# Nanobody design review: an ACT domain protein from Alteromonadaceae

The target was an amino acid-binding ACT domain-containing protein from Alteromonadaceae. The site lay mainly across its beta strands, where hydrophobic residues sat among polar and charged ones.

Target sequence: MTHTINLIAQSRPETMERVLRVVRHRGFALNAVEMKNCDQSNTVNIQLTVSGERPISNLEHQLKKLYDVTELELNSALSQSAVAMNA

Starting nanobody (VHH): QVQLQESGGGLVQAGGSLRLSCTVSGRTSGYLYTGWFRQAAGKGREFVAAMLLDFGTTYHTDSVKGRFTISKDSAKNTMYLQMNSLKPEDTAVYYCAHLSSLRGKRDESRYVNWGQGTQVTVSS

The predicted pose of the binder on its target:
């Protein structure tokens, strides 16, 4: 199942590394990462696309615990592909 | 001061197309979404579509999915709503607005900087 996670964090040198480490430790595959710094607010906007069979709430919860993360939105694509016919 | 202005509304026959514009003047950082809402006569304002500005990710209400497309031209500070296969039910005043939170992209009460609206009328 594929999930998109949008998050806002303080822009520190280690921020992206910590985010990616959480994804790895929670056993999710990282399909895509996009980031955009905002110099005026010293923040970074990050969009993660991840996949995995574990409950996404485990990843969401751990990302929310990161010191630098101030806001997070999980946008789960409707998983009607779980019922889709494989050709 | 941030100011949004909608344009491009008008009268169109059912099945036709129309492109709305939302122009930002005095843009400031901190807005995450631009959203489109519409209000039919005698009804509340309902969510149509939104774009997460930094990444171009778009979301649509079910009734317009596949017919409406939201896009932007960053050089012109303009957001577009392309409306195809218009139906009389799409008749409404269309508004654009900003959201500065990742959550609540469909929740009109969380949006700010509302434009004045542009009328779209679809005749049968």
């Amino acid at each position: 199942m594929t999930h998109t996670i949008n998050l806002i964090a303080q822009s520190r040198p280690e921020t992206m590394e910590r985010v990616l480490r959480v994804v790895r430790h929670r056993g999710f595959a990282l399909n895509a990462v996009e980031m955009k710094n905002c110099d005026q607010s010293n923040t970074v906007n990050i969009q993660l696309t991840v996949s995995g069979e574990r409950p996404i709430s485990n990843l969401e919860h751990q990302l929310k615990k990161l010191y630098d993360v101030t806001e997070l939105e999980l946008n789960s694509a409707l998983s009607q592909s779980a019922v889709a016919m494989n050709a | 001061q941030v100011q949004l202005q909608e344009s491009g509304g008008g009268l169109v026959q059912a099945g036709g197309s129309l492109r709305l514009s939302c122009t930002v003047s005095g843009r400031t950082s901190g807005y995450l979404y631009t959203g489109w809402f519409r209000q039919a006569a005698g009804k509340g304002r309902e969510f149509v579509a939104a774009m997460l500005l930094d990444f171009g990710t778009t979301y649509h209400t079910d009734s317009v999915k596949g017919r409406f497309t939201i896009s932007k031209d960053s050089a012109k500070n303009t957001m577009y709503l392309q409306m195809n296969s218009l139906k009389p039910e799409d008749t409404a005043v269309y508004y654009c607005a900003h959201l500065s939170s990742l959550r609540g992209k469909r929740d009109e009460s969380r949006y700010v900087n509302w434009g004045q609206g542009t009328q779209v009328t679809v005749s049968s």

Binding was never measured, and all structures and outcomes here came from computational prediction. Numbering is sequential along each chain and follows no antibody scheme. Residues belong to the nanobody unless marked as the target's.

All three binding loops met the target at the start. In CDR1, Leu32 touched target Ile8. In CDR2, Phe55 lay across the strands carrying target Glu34 and Gln47, while in CDR3, Leu102 reached those carrying target Ile8 and Glu71. Each variant was built from and compared with the best design so far, called the working design.

## Tyrosine 33 to lysine, serine 101 to asparagine

With Lys33 and Asn101, the variant was far inferior by the score. Tyr33 had hydrogen-bonded to target Glu73, and Ser101 to target Glu71. Lysine might seem suited to an acidic neighbour, but no reliable binding pose emerged, and the starting design was kept.

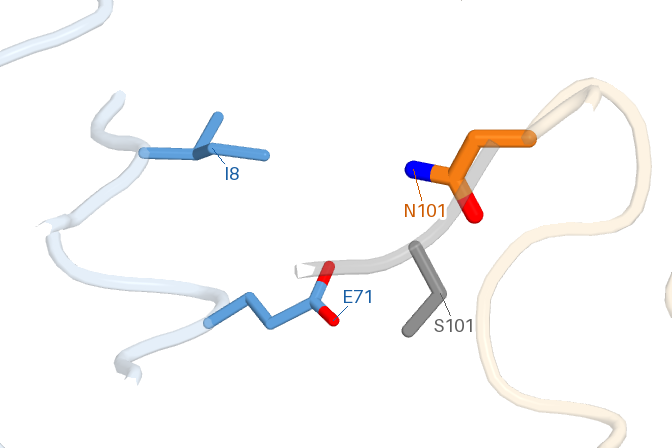
Serine 101 to asparagine, overlaid on the earlier pose, with the old side chain gray, the new one orange and target Ile8 and Glu71 blue. Throughout, dashed lines are the polar contacts of just the one model drawn; the discussion ignores those that don't recur across predictions.

## Leucine 32 to tyrosine, leucine 102 to isoleucine

Tyr32 and Ile102 together were predicted to improve binding, and both entered the working design. Tyr32 still rested on target Ile8. Ile102 kept leucine's packing against target Asn6, Leu7, Ile8, Glu71 and Leu72, along with the backbone hydrogen bond to target Glu71. Elsewhere, Arg103 lost its salt bridge to target Glu60. An aromatic ring or a differently branched chain may have fitted the same surface better, but the contacts alone did not explain the gain.

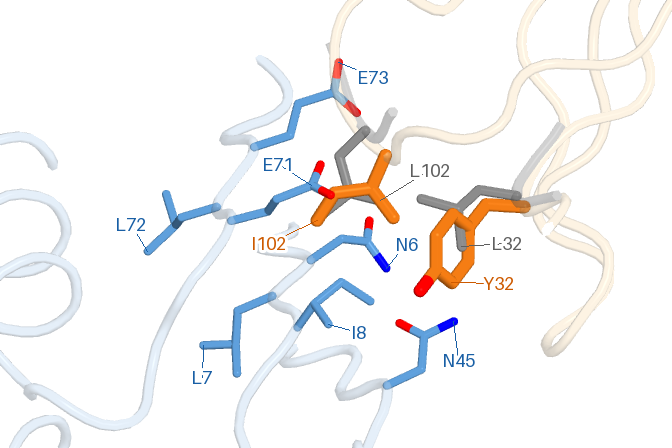
Leucine 32 to tyrosine and leucine 102 to isoleucine, near target Asn6, Ile8, Glu71 and Leu72.

## Threonine 57 to glutamine, arginine 103 to tyrosine

Introducing Gln57 and Tyr103 was predicted to impair binding severely. Thr57 had hydrogen-bonded to target Gln47, and Arg103 to the backbone of target Leu72. Tyrosine removed a positive charge that had sat near target Lys64, yet the nanobody could no longer be placed with confidence.

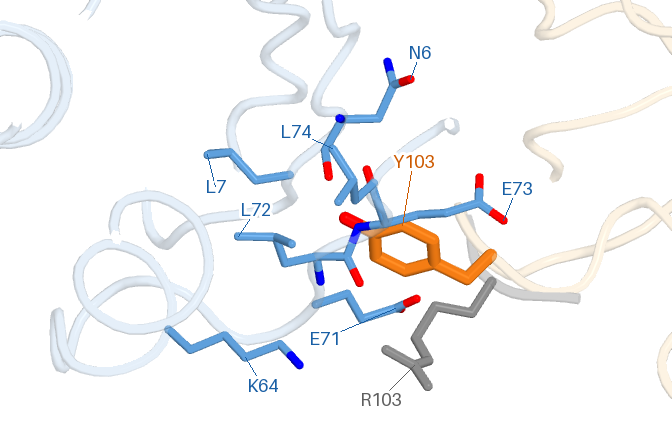
Arginine 103 to tyrosine, overlaid on the earlier pose beside target Lys64, Leu72 and Glu73.

## Aspartate 54 to phenylalanine, lysine 105 to arginine

By the score, the variant with Phe54 and Arg105 was far inferior. Asp54 had lain against target Lys36 and hydrogen-bonded to target Asn45. Phe54 packed against both and target Cys38, with a backbone hydrogen bond to target Lys36, but lost the original bond. Arg105 preserved lysine's salt bridge to target Glu73 and hydrogen bond to target Asn75. Losing a carboxylate beside the target's lysine seemed the likelier cause, though neither substitution was isolated.

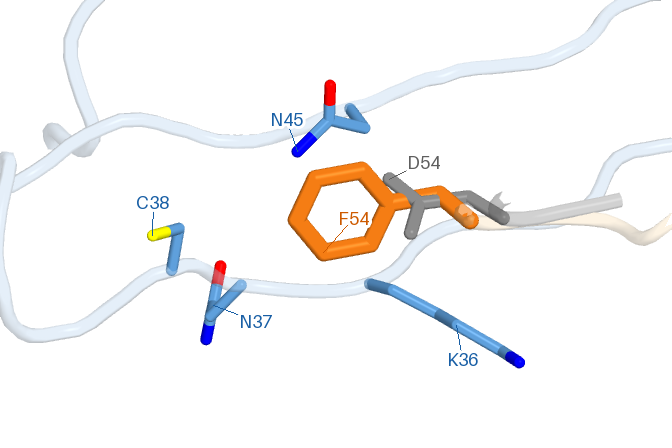
Aspartate 54 to phenylalanine, with target Lys36, Cys38 and Asn45.

## Aspartate 54 to leucine, phenylalanine 55 to glutamine

Leu54 with Gln55 was predicted to impair binding greatly, and gave no dependable pose. Phe55 had covered target Glu34, Met35, Lys36, Asn45, Ile46 and Gln47. A flat ring can lie against backbone and the carbon portions of polar side chains, a role glutamine probably filled poorly. Leucine also lacked aspartate's hydrogen-bonding group.

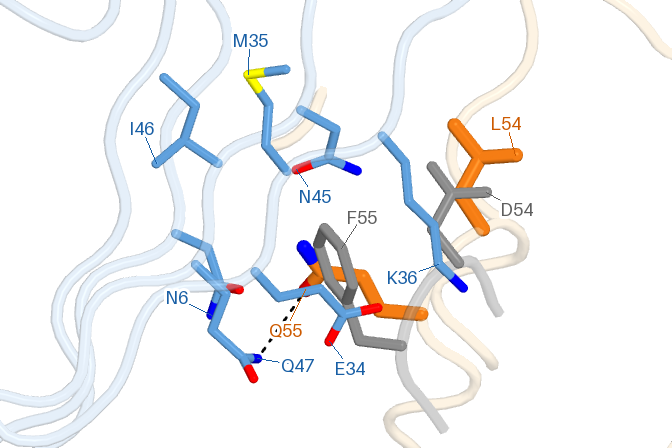
Aspartate 54 to leucine and phenylalanine 55 to glutamine, near target Glu34, Lys36, Asn45 and Gln47.

## Phenylalanine 55 to lysine, arginine 103 to tyrosine

The combination of Lys55 and Tyr103 proved far inferior by the score, with no trustworthy placement on the target. Lysine could in principle have paired with target Glu34, but lacked the ring's broad packing surface. Tyr103 also replaced a residue bonded to target Leu72, so either change could have been responsible.

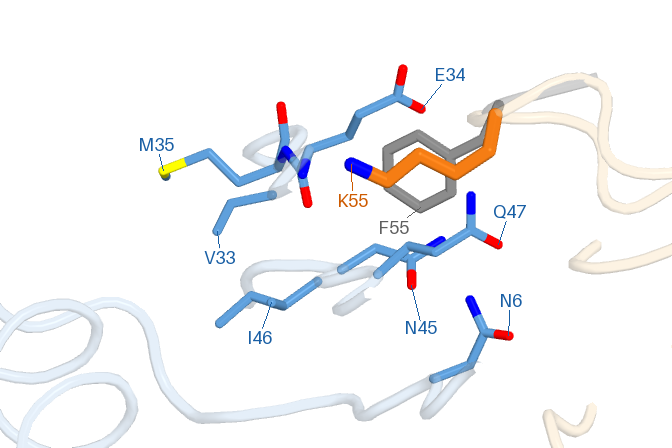
Phenylalanine 55 to lysine, overlaid on the earlier pose against target Glu34, Met35 and Gln47.

## Isoleucine 102 to asparagine, glycine 104 to lysine

Placing Asn102 and Lys104 in CDR3 was predicted to impair binding sharply, and left the pose uncertain. Ile102 had nestled against target Leu7, Ile8 and Leu72, whereas Gly104 had only grazed target Glu73. Burying an amide without hydrogen-bond partners is costly, which may have contributed.

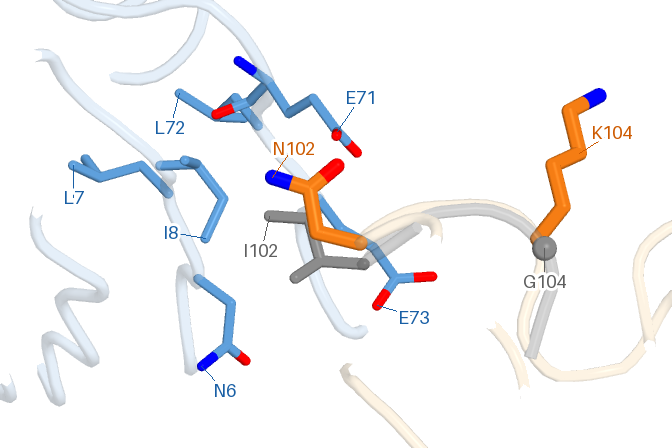
Isoleucine 102 to asparagine and glycine 104 to lysine, overlaid on the earlier pose near target Ile8, Leu72 and Glu73.

## Leucine 52 to glutamate, aspartate 54 to glycine

The variant bearing Glu52 and Gly54 was far inferior by the score and formed no convincing complex. Leu52 had only brushed target Asn6 and Gln47. The loop kept its net charge, but a carboxylate at 52 apparently could not stand in for the one beside target Lys36 and Asn45.

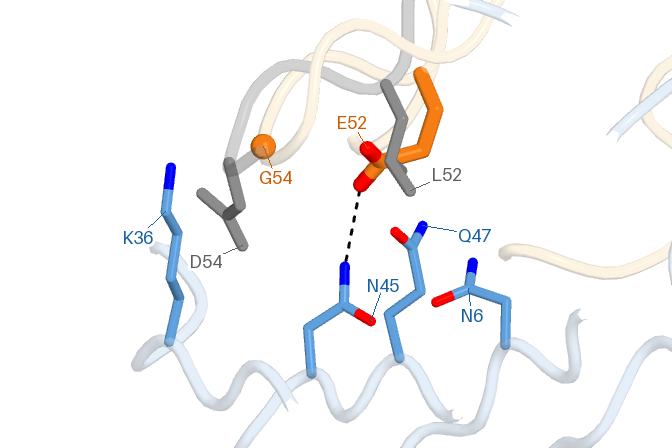
Leucine 52 to glutamate and aspartate 54 to glycine, with target Asn6, Lys36, Asn45 and Gln47.

## Arginine 27 to isoleucine, isoleucine 102 to leucine

Ile27 with a return to Leu102 was predicted to impair binding. Position 27 had no consistent target contact before or after. Leu102 kept the backbone hydrogen bond to target Glu71 but no longer packed against target Leu72. That loss may have outweighed new packing by Tyr33 on target Glu73 and Leu52 on target Asn6, although an indirect effect of Ile27 remained possible.

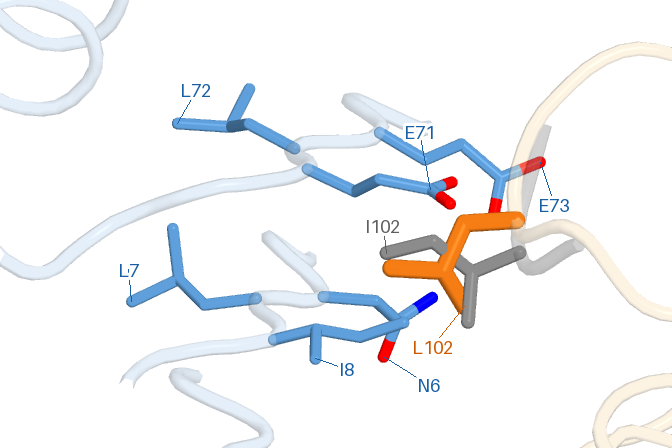
Isoleucine 102 to leucine, among target Leu7, Ile8, Glu71 and Leu72.

## Aspartate 54 to asparagine, arginine 103 to glutamine

Asn54 and Gln103 left the score about level and were not carried forward. Asn54 made a backbone hydrogen bond to target Lys36 and packed against target Asn45. Gln103 kept the bond to the backbone of target Leu72 and removed the like charge near target Lys64. Meanwhile, Ile102 gained packing on target Glu73, and Phe55 lost it on target Met35. Neither charge appeared essential, though opposing effects could have cancelled.

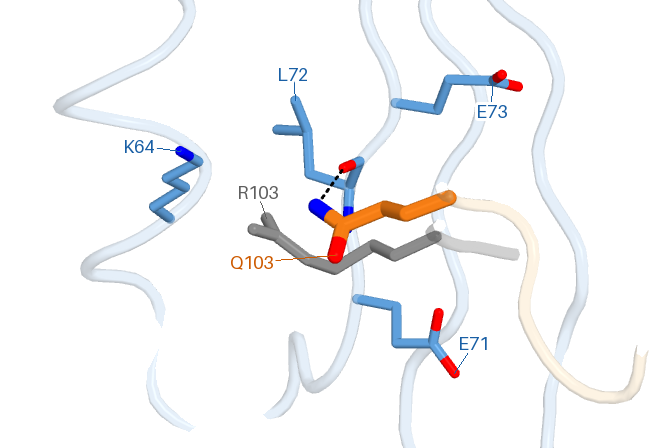
Arginine 103 to glutamine, beside target Lys64 and Leu72.

## Tyrosine 32 to tryptophan, glycine 104 to isoleucine

Trp32 paired with Ile104 was predicted to impair binding heavily, and no reliable pose was found. Tyr32 had rested on target Ile8, where the larger indole may not have fitted. Isoleucine could also have restricted the CDR3 backbone where glycine had skimmed target Glu73.

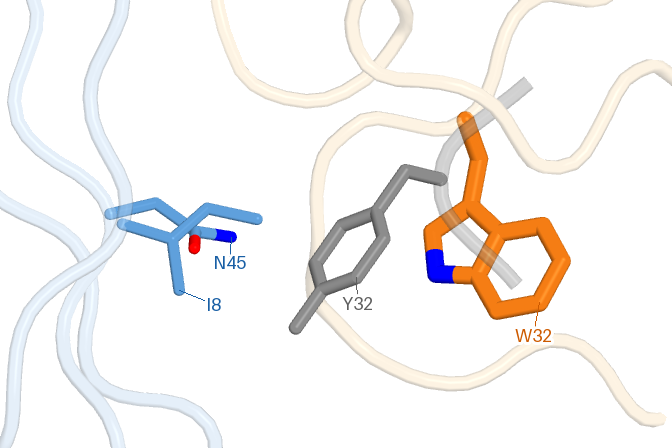
Tyrosine 32 to tryptophan, with target Ile8 and Asn45.

## Leucine 52 to serine, glycine 104 to tyrosine

With Ser52 and Tyr104, the variant was superior by the score and became the working design. The old residues had touched the target only faintly, and neither new one held a steady contact. Instead, the pose shifted. Tyr32 gained packing on target Asn45, and Tyr33 lost its hydrogen bond to target Glu73. Arg103 settled against target Glu73, leaving both the like charge of target Lys64 and its bond to the backbone of target Leu72. The benefit was presumably indirect, perhaps through loop shape, and could not be assigned to either substitution.

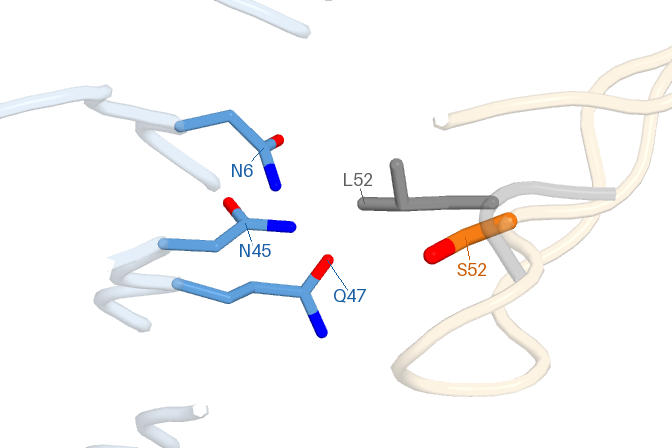
Leucine 52 to serine, near target Asn6, Asn45 and Gln47.

## Serine 29 to alanine, aspartate 54 to glycine

Ala29 and Gly54 made the design far inferior by the score. Ala29 packed against target Gln40, which serine had scarcely reached, but Gly54 lost the hydrogen bond to target Asn45 and most contact with target Lys36. The pose moved, and Phe55 came away from target Met35, suggesting that Asp54 had helped seat its neighbour.

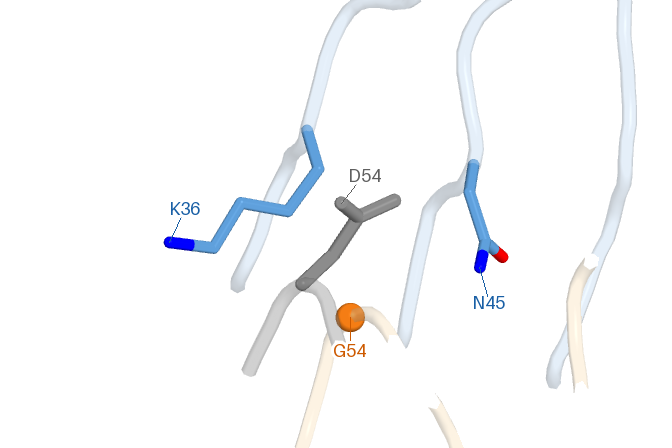
Aspartate 54 to glycine, beside target Lys36 and Asn45.

## Aspartate 54 to asparagine, arginine 103 to phenylalanine

Combining Asn54 with Phe103 was predicted to impair binding severely, leaving no credible pose. Arg103 had lain along target Leu72 and Glu73. Because Asn54 had been tolerated alongside Gln103, the rigid ring was the stronger suspect, although the working design had changed since then.

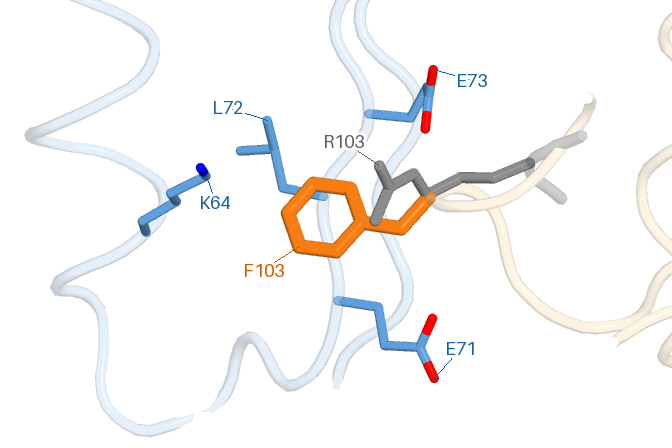
Arginine 103 to phenylalanine, with target Lys64, Leu72 and Glu73.

## Tyrosine 59 to arginine, arginine 103 to proline

By the score, Arg59 with Pro103 was far inferior, and the complex could not be modelled confidently. Tyr59 had both packed against and hydrogen-bonded to target Asn75. Flexible arginine may have reproduced that poorly, while proline may have distorted the backbone next to Ile102.

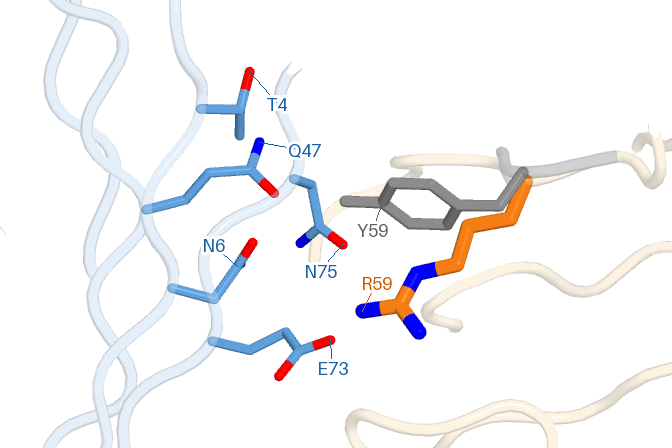
Tyrosine 59 to arginine, overlaid on the earlier pose near target Glu73 and Asn75.

## Tyrosine 33 to arginine, tyrosine 59 to isoleucine

Replacing these tyrosines with Arg33 and Ile59 was predicted to impair binding greatly. Tyr33 by then only grazed target Asn6, while isoleucine's side chain could not supply Tyr59's hydrogen bond to target Asn75. Without a dependable pose, the cause stayed unresolved.

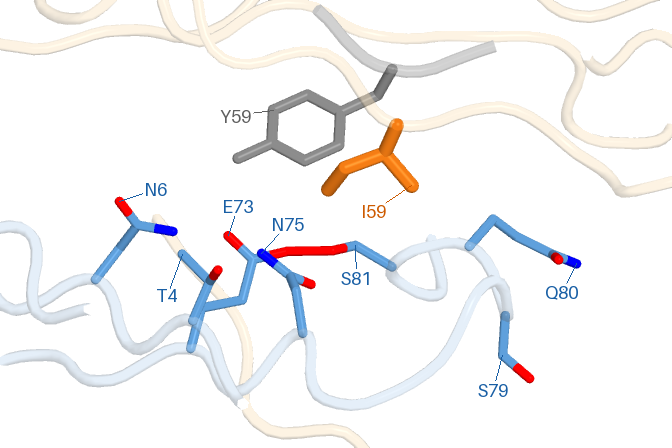
Tyrosine 59 to isoleucine, near target Glu73, Asn75 and Gln80.

## Tyrosine 32 to glutamine, phenylalanine 55 to tyrosine

The Gln32 and Tyr55 variant came out far inferior by the score, with its position on the target uncertain. Glutamine removed the ring that had covered target Ile8 and Asn45. Tyr55 added only a hydroxyl, but the closely packed surroundings of Phe55 may have left no room for it.

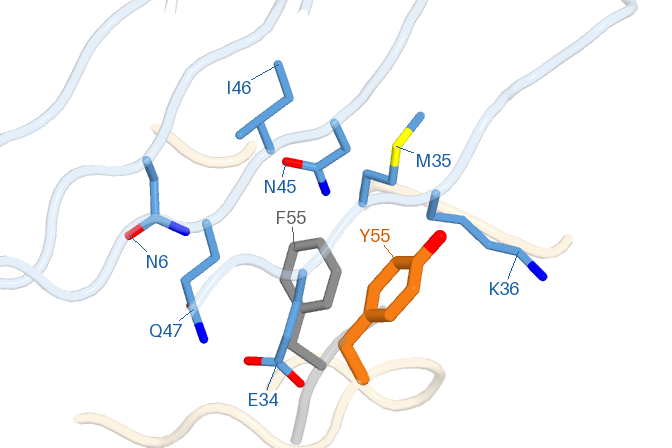
Phenylalanine 55 to tyrosine, overlaid on the earlier pose against target Glu34, Met35, Asn45 and Gln47.

## Tyrosine 33 to phenylalanine, isoleucine 102 to leucine

Phe33 and Leu102 were predicted to impair binding sharply. Phe33 made no lasting target contact, and Leu102 again lost packing on target Leu72. As the pose shifted, Tyr32 left target Asn45 and Arg103 left target Leu72. Leucine had reached target Leu72 in the starting design, so any advantage of isoleucine probably depended on the surrounding residues.

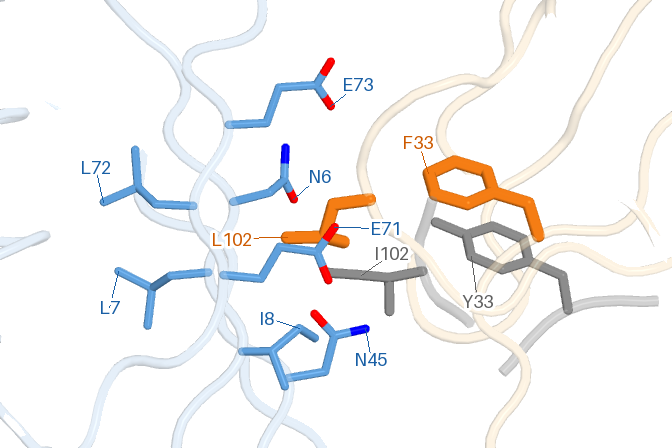
Tyrosine 33 to phenylalanine and isoleucine 102 to leucine, with target Asn6, Ile8, Glu71 and Leu72.

## The final design

The best design carried leucine 32 to tyrosine, leucine 52 to serine, leucine 102 to isoleucine and glycine 104 to tyrosine. It was far superior to the start by the score, and its interface was predicted with moderate confidence.

Final sequence: QVQLQESGGGLVQAGGSLRLSCTVSGRTSGYYYTGWFRQAAGKGREFVAAMSLDFGTTYHTDSVKGRFTISKDSAKNTMYLQMNSLKPEDTAVYYCAHLSSIRYKRDESRYVNWGQGTQVTVSS

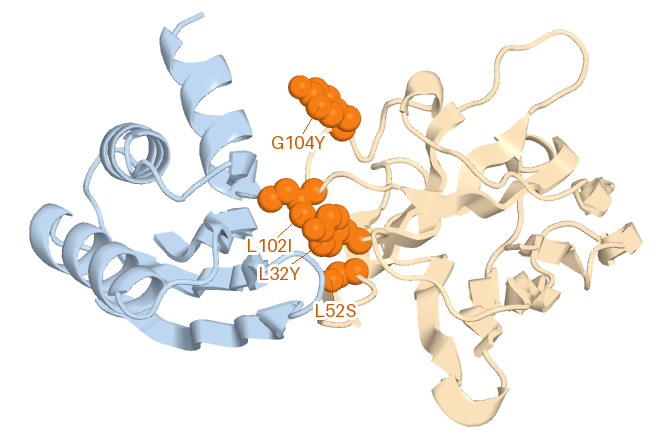
The whole final complex, with the target pale blue, the nanobody pale orange and the side chains that differ from the start as orange spheres.

## What this target wanted from a binder

The predictions favored two hydrophobic anchors. One was phenylalanine at 55, spanning the strands around target Met35 and Ile46. The other was isoleucine at 102, packed between target Ile8 and Leu72 with a backbone hydrogen bond to target Glu71. Tyrosine at 32 added cover over target Ile8 and Asn45.

Around these, the favored design kept polar partners: Asp54 for target Asn45, Thr57 for target Gln47, Tyr59 for target Asn75, Ser101 for target Glu71, and Lys105 for target Glu73 and Asn75. Position 54 appeared to suit a short polar side chain, aspartate or asparagine, and 103 a flexible polar one, arginine or glutamine. Ser52 and Tyr104 were favored together without steady contacts of their own.

The predictions argued against glycine or large hydrophobic residues at 54, rings or proline at 103, polar replacements for either anchor, and replacing the tyrosines at 32, 33 and 59. Because every variant carried two substitutions, each preference at a single position remained an inference.